Design review of a nanobody against a bacterial large polyvalent protein associated domain-containing protein

Target sequence: MKDERGLYYHPFPQNTHVRMYVRETGEGTCFRLWNSDDPNLWEEHGWVSYDAIRQASAMYKGEGFNPNEAYDIEVARELLRKTS

Starting nanobody, numbered sequentially along the chain: DVQLQASGGGSVQAGGSLRLSCVASQNIFSFLIIGWYRQVPGSQRERVALIRVAVTRYAGSVEGRFTISRDNAKNSIYLQMNNLKPEDSAVYYCRAIRDNTYWGQGTQVTVSS

Predicted structure:
């Protein structure tokens, strides 16, 4: 999906007010969280690279931290492939 | 349901310390962002400290004085506040983000000159 902020998917299908925006940069695939009900979230989250998310996932392995459930690299790559 | 309960506020003189606690009703690692905000009457809530995907961020006005941390076994996050100043006086709120934005009840911090 696409709007004026860019390409996005819904990381939580039960709440479509939450959007995960994706872009390709020199740092690789990046993610940015947005919620229409929380206007400050866009600036608080900012763009986060997939490498940073992998690093965090490895740091907290086994503690129930599963960032890939929301930061879906396969969906992001598919969105970026379809538009390039 | 997600519930957040903040505590540990109180009155101190400038230069003093306080430690705030926020207990979540769910595993704190289930959240993408969790942290602390504060509000002075008549103003909007402002970010104080947050953890986003294991990376901490602070407001410039508290950097070096405040430390955010978490304890997964207790489903809690903490805000250690050192060298407090009168401008730190506010109601402090904890906040968590996942499929929705969740707010705790506030705890008052009052710093006198």

All structures and outcomes here come from a predictive model, and no binding was measured.

Step 1. L32F/V53I changes CDR1 L32, which rests against target F12 and A70, and CDR2 V53, which touches target I53 and Y71. The variant is predicted to bind worse, so the starting design remains the incumbent. F32 additionally reaches target L33, F65, P67 and Y71, but the new isoleucine keeps only Y71, and binder F29 and R98 lose contacts. The extra bulk may unsettle neighboring side chains.

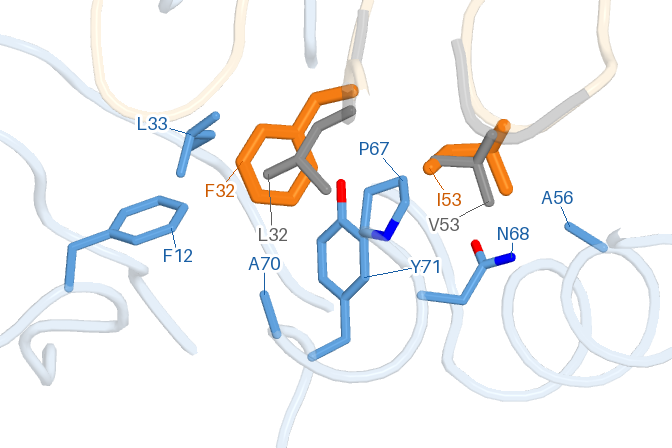
L32F/V53I near target F12, A70 and Y71, with old side chains in gray, new ones in orange and target residues in blue. Each close-up shows one of several predicted models, with close polar atoms joined by dashes; the description keeps to bonds found in a majority of the models.

Step 2. I97V/D99E alters CDR3, where I97 touches target L41, and D99 lies against target F12 while its backbone hydrogen-bonds to target N15. The pair is predicted to be beneficial and is carried forward. Both positions keep their partners, and binder L32 picks up target Y71. With so little changed, the contacts offer no clear explanation.

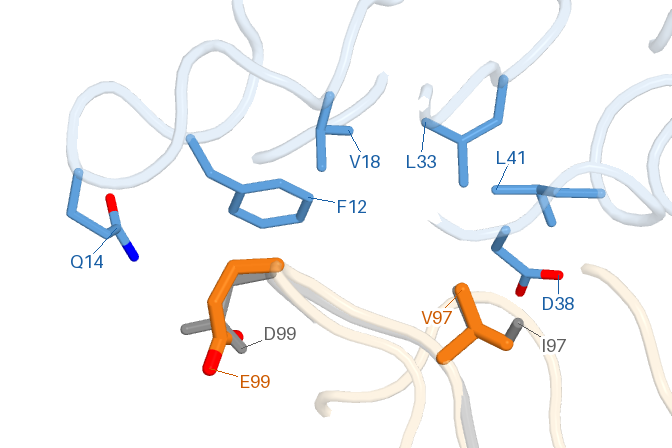
I97V/D99E with target F12, Q14 and L41.

Step 3. I33M/R52V replaces CDR1 I33, which contacts target E44 and H45, and CDR2 R52, which touches target H45 and V48 and hydrogen-bonds to the H45 backbone. The result is a predicted gain and becomes the incumbent. M33 extends to target L41, V52 retains only the packing with H45, and binder R57 now bonds to the E44 and H45 backbone. Flexible methionine may fit better, or compact valine may make room for R57.

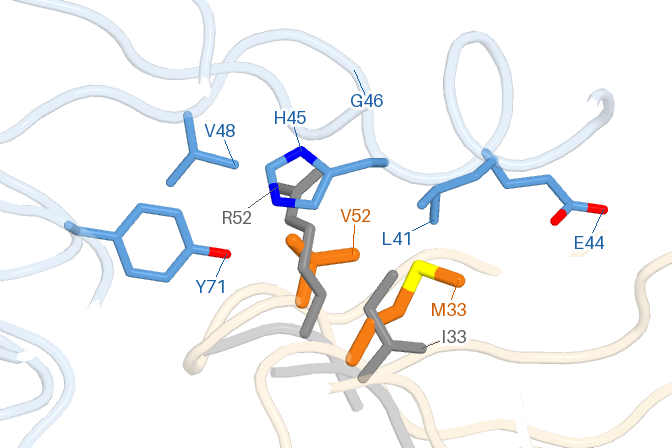
I33M/R52V with target L41, E44, H45 and V48.

Step 4. V52E/R57K/E99G changes V52, beside target H45; R57, bonded to the target's E44 and H45 backbone; and E99, which meets target F12 and N15. This design is expected to be a much weaker binder and is dropped. E52 hydrogen-bonds to H45, but K57 only grazes its partners, and G99 trades F12 and N15 for a backbone bond to target N35. Lost packing and an added acid near target E44 could both contribute.

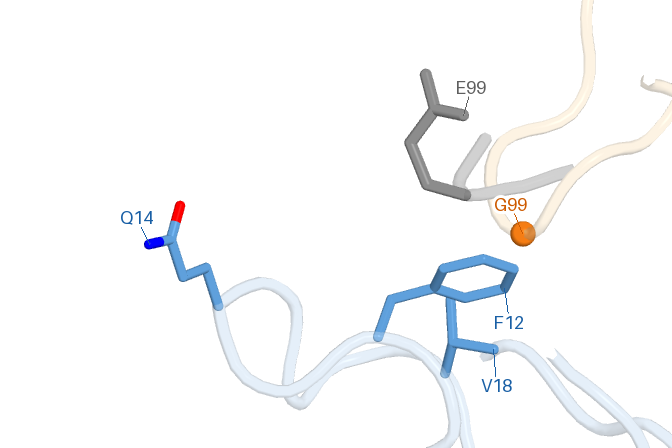
E99G with target F12, Q14 and V18.

Step 5. V52E/E99S again replaces the valine against target H45 and the glutamate against target F12 and N15. A large predicted loss leaves the incumbent in place. S99 preserves its contacts, whereas E52 hydrogen-bonds to H45 and binder R57 loses its bond to that residue's backbone. Suspicion falls on V52E, shared with step 4, although it is never tested alone.

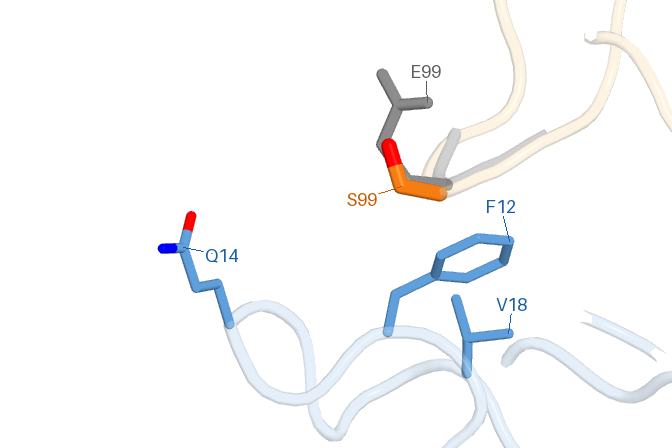
E99S with target F12, Q14 and V18.

Step 6. R57L/T101Y replaces the arginine bonded to the target's E44 and H45 backbone and the CDR3 threonine hydrogen-bonded to target D38. The pair is predicted to be deleterious and is not kept. L57 merely brushes E44, and Y101 lies against target D37 and D38 without the hydrogen bond. Polar contacts disappear at both sites, so either could be responsible.

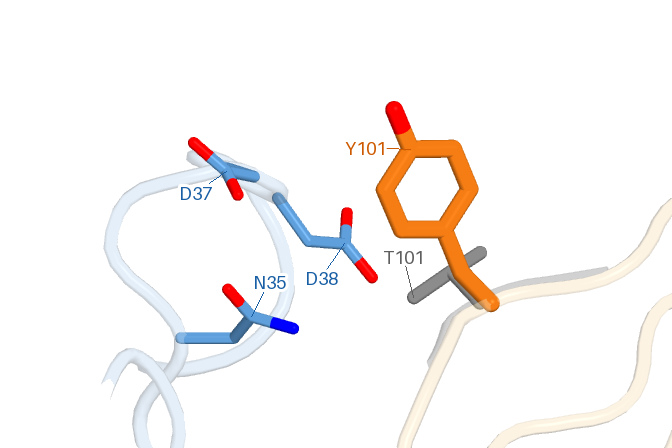
T101Y with target N35, D37 and D38.

Step 7. R95N/N100Q alters CDR3 R95, which forms salt bridges with target D38 and E44, and N100, which hydrogen-bonds to target N15. The variant is predicted to bind far worse and is discarded. N95 finds no lasting partner, Q100 hardly reaches N15, and the nanobody repositions, with its M33 leaving target E44 and H45. A short, neutral amide probably cannot replace a cation spanning two acids.

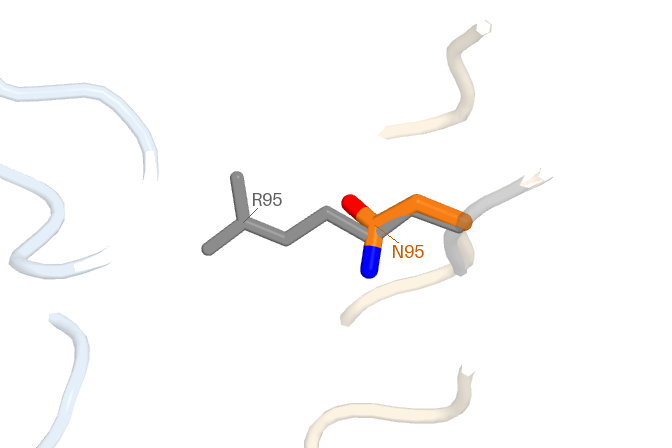
R95N, with the old binder superimposed on the new pose and no target residue near enough to draw.

Step 8. L50I/V52A/R57S changes three CDR2 residues: L50 against target E44, V52 against target H45, and R57, bonded to the backbone of both. The combination is predicted to destabilize the complex, and the incumbent stays. I50 holds on to E44, but A52 scarcely meets H45 and S57 disengages. The shorter side chains plausibly leave this patch less well covered.

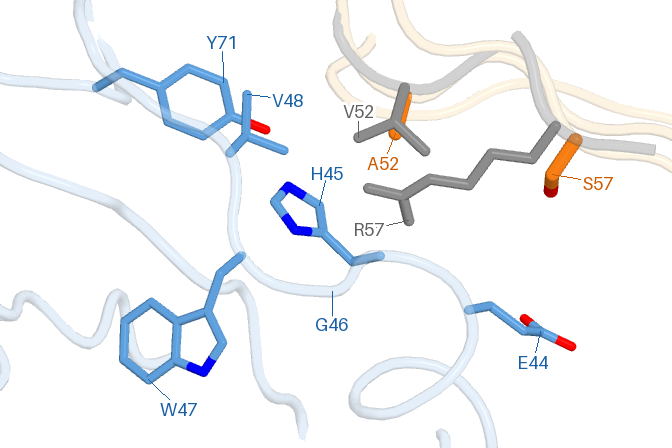
V52A/R57S with target E44, H45 and V48.

Step 9. V55I lengthens a CDR2 residue that only grazes target A52. The replacement is predicted to stabilize the complex and joins the incumbent. I55 now sits against target V48. Because it is the only edit, the credit is its own, and the likely reason is that one more carbon brings two nonpolar side chains together.

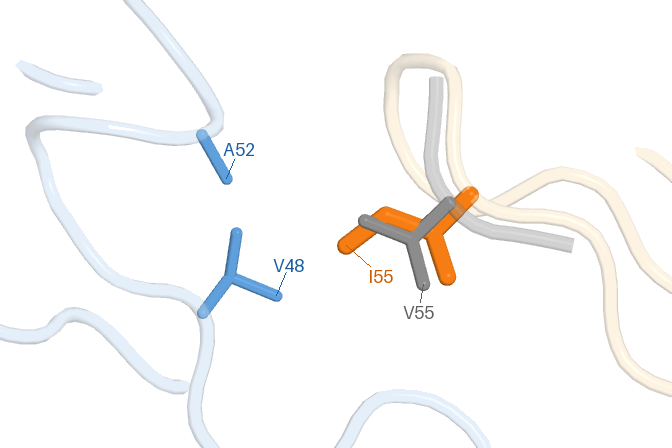
V55I with target V48 and A52.

Step 10. L32N/R98N/N100D replaces L32, nestled among target F12, L33, A70 and Y71; CDR3 R98, against target F12; and N100, bonded to target N15. The outcome is a large predicted loss, and none is retained. N32 keeps only A70, N98 and D100 nearly lose their partners, and binder F29 leaves target Y60 and E63. An amide probably suits the hydrophobic pocket poorly, though the three effects cannot be separated.

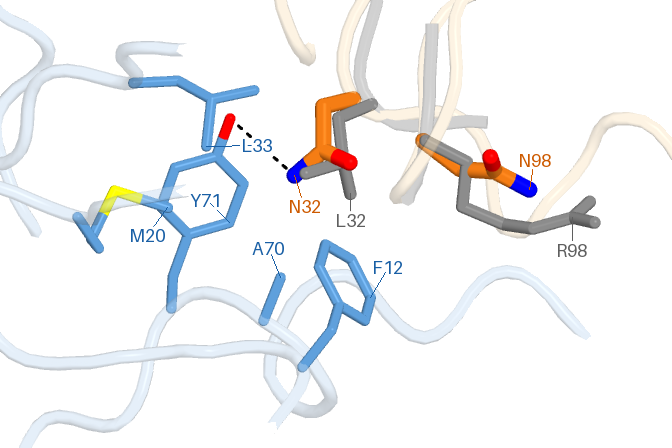
L32N/R98N with target F12, L33, A70 and Y71.

Step 11. I34V/T101S trims CDR1 I34, which has no persistent target partner, and T101, which touches and hydrogen-bonds to target D38. The pair is predicted to be neutral, so the incumbent is unchanged. V34 stays out of the interface, and S101 reproduces both interactions with D38. The hydroxyl appears to matter more here than threonine's methyl group.

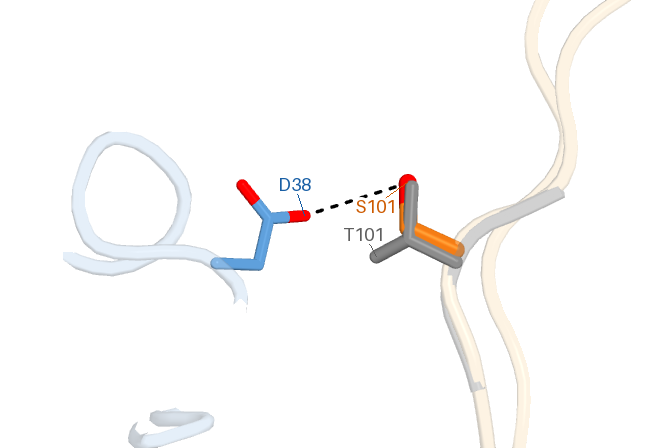
T101S with target D38.

Step 12. R57E/R95L replaces two arginines, the first bonded to the target's E44 and H45 backbone and the second bridging target D38 and E44. The design is expected to be a far weaker binder and is set aside. E57 hydrogen-bonds to H45, L95 loses contact, and the nanobody settles differently, its framework R47 pairing with D38. Removing positive charge opposite an acidic surface is the likely cause.

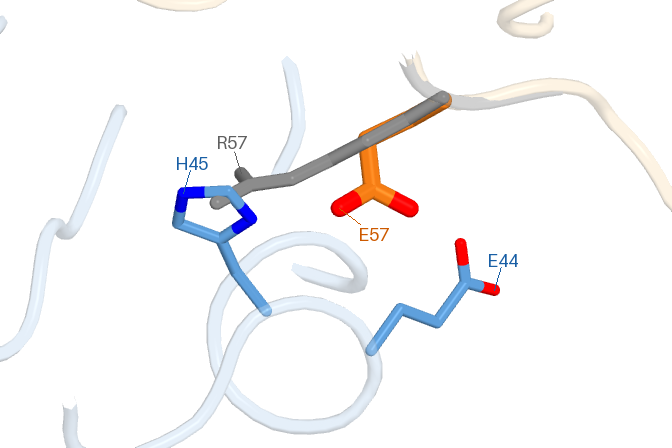
R57E with target E44 and H45, the old binder superimposed on the new pose.

Step 13. L50N/R95K/N100S changes L50, against target E44; R95, bridging target D38 and E44; and N100, bonded to target N15. The variant is predicted to bind better and becomes the incumbent. N50 hydrogen-bonds to the E44 backbone, K95 keeps both salt bridges, and S100 only skims target N15 and N35. The new bond may help, though no edit is isolated. Lysine seems an adequate cation, and the bond from position 100 looks dispensable.

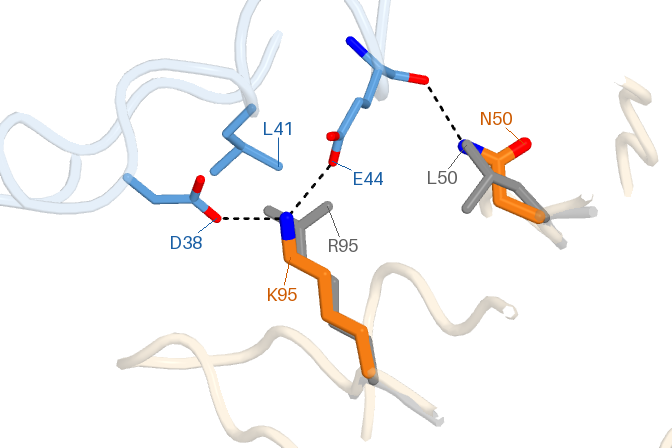
L50N/R95K with target D38, L41 and E44.

Step 14. K95D reverses the charge of the residue paired with target D38 and E44. The replacement is predicted to be deleterious, so lysine stays. D95 has no stable partner and binder Y37 loses its hydrogen bond to E44, although binder R47 forms a salt bridge there. This single edit supports the inference from steps 7 and 12 that position 95 needs a positive charge.

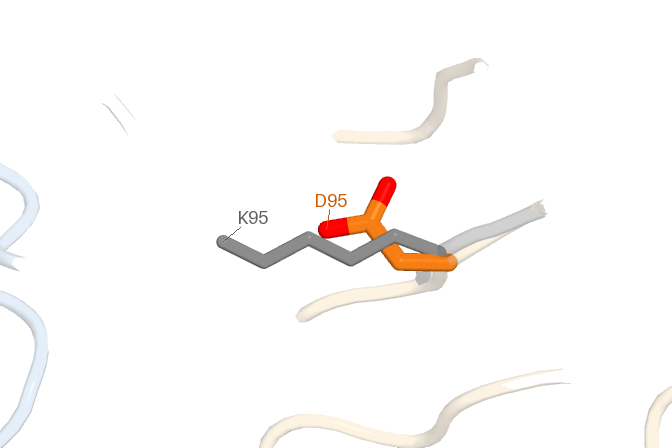
K95D, with the old binder superimposed on the new pose and no target residue within drawing range.

Step 15. R57H replaces the arginine that hydrogen-bonds to the target's E44 and H45 backbone. Predicted binding is essentially unchanged, and the incumbent keeps R57. H57 makes no lasting contact, while binder R47 bonds to the E44 backbone, perhaps compensating. The earlier predicted losses involving position 57 therefore cannot simply be blamed on its missing hydrogen bonds.

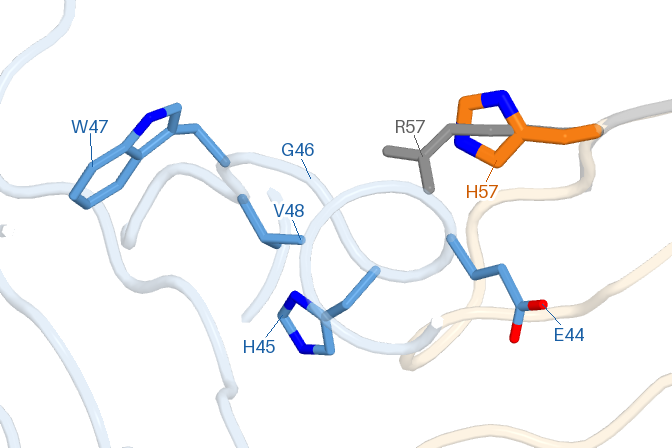
R57H with target E44, H45 and V48.

Step 16. N50H/V52S changes N50, bonded to the target's E44 backbone, and V52, against target H45. The pair is predicted to destabilize the complex greatly and is dropped. H50 only brushes E44, S52 disengages, and binder F29 and V53 both lose target F65. Giving up a hydrogen bond and a nonpolar contact together may loosen CDR2.

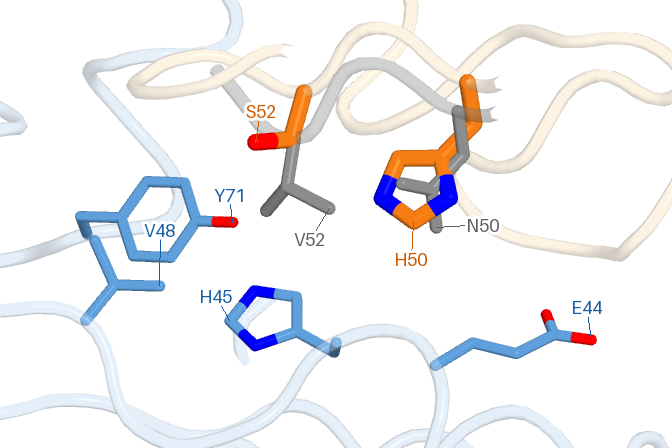
N50H/V52S with target E44, H45 and V48.

Step 17. A54L/K95E replaces CDR2 A54, which touches target A56, and the lysine bridging target D38 and E44. A large predicted loss follows, and the incumbent stands. L54 adds target M59 and Y60, but E95 lands near the like charge of target D37 and the nanobody moves. Repulsion is a likely contributor, leaving the effect of A54L itself unresolved.

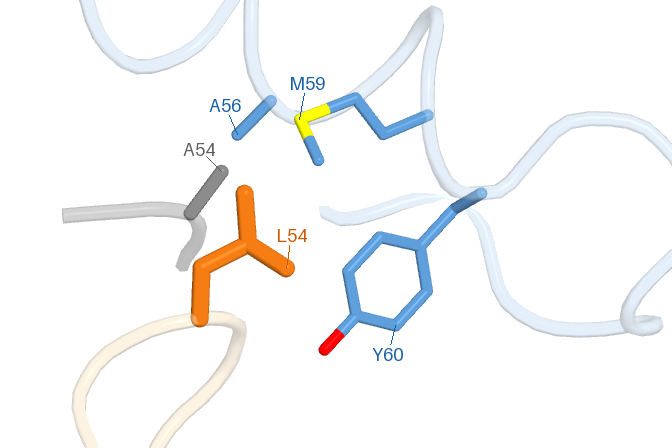
A54L with target A56, M59 and Y60.

Step 18. R98V/T101N changes R98, against target F12, and T101, hydrogen-bonded to target D38. The variant is predicted to bind worse and is not adopted. Both new residues keep those interactions, and the only contact lost is between binder L32 and target Y71. The contacts do little to explain this result.

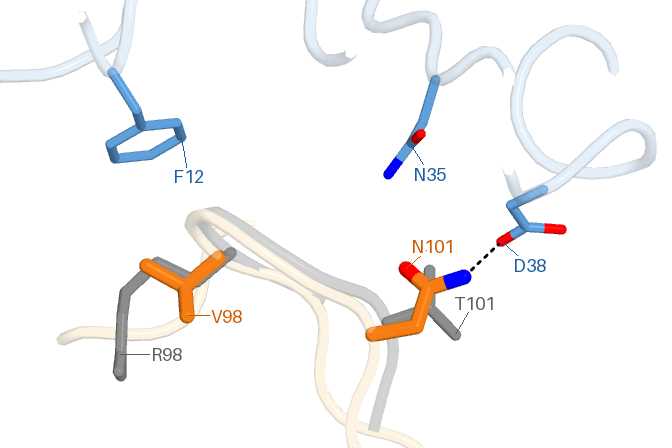
R98V/T101N with target F12, N35 and D38.

The best design is the incumbent from step 13, carrying I33M/L50N/R52V/V55I/R95K/I97V/D99E/N100S. It is expected to be a much stronger binder than the starting nanobody, and its interface is predicted with confidence.

Final sequence: DVQLQASGGGSVQAGGSLRLSCVASQNIFSFLMIGWYRQVPGSQRERVANIVVAITRYAGSVEGRFTISRDNAKNSIYLQMNNLKPEDSAVYYCKAVRESTYWGQGTQVTVSS

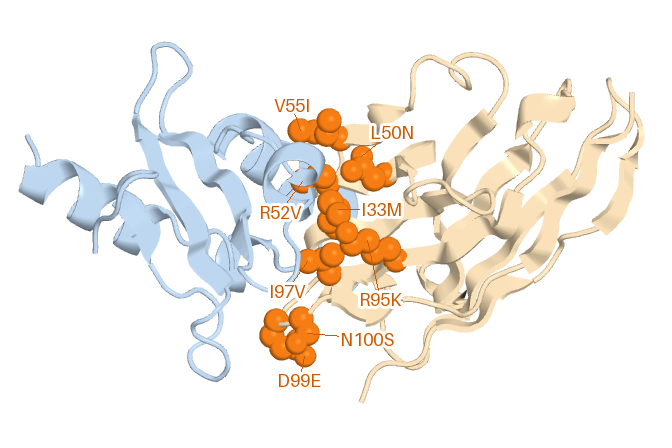
The whole final complex, with the target in pale blue, the binder in pale orange and side chains that differ from the start as orange spheres.

The predictions favor, most consistently, lysine or arginine at binder position 95 to pair with target D38 and E44. Around that pairing they favor hydrogen bonds from binder Y37 to the E44 side chain, from N50 to its backbone, and from a small hydroxyl residue at 101 to D38. Binder R57 adds backbone bonds, but histidine is tolerated there.

Elsewhere the predictions favor nonpolar side chains of suitable size. Binder L32 sits among target F12, L33, A70 and Y71, and binder F29 and V53 share target F65. Binder M33 and V97 cover target L41, V52 meets H45, and I55 reaches V48, the only predicted gain traced to a single replacement. Binder R98 and E99 also lie against target F12.

The clearest thing to avoid is a neutral or acidic residue at binder position 95. The predictions also disfavor designs with glutamate, serine or alanine at 52, asparagine or phenylalanine at 32, and tyrosine or asparagine at 101, although each of these was tried only alongside other replacements.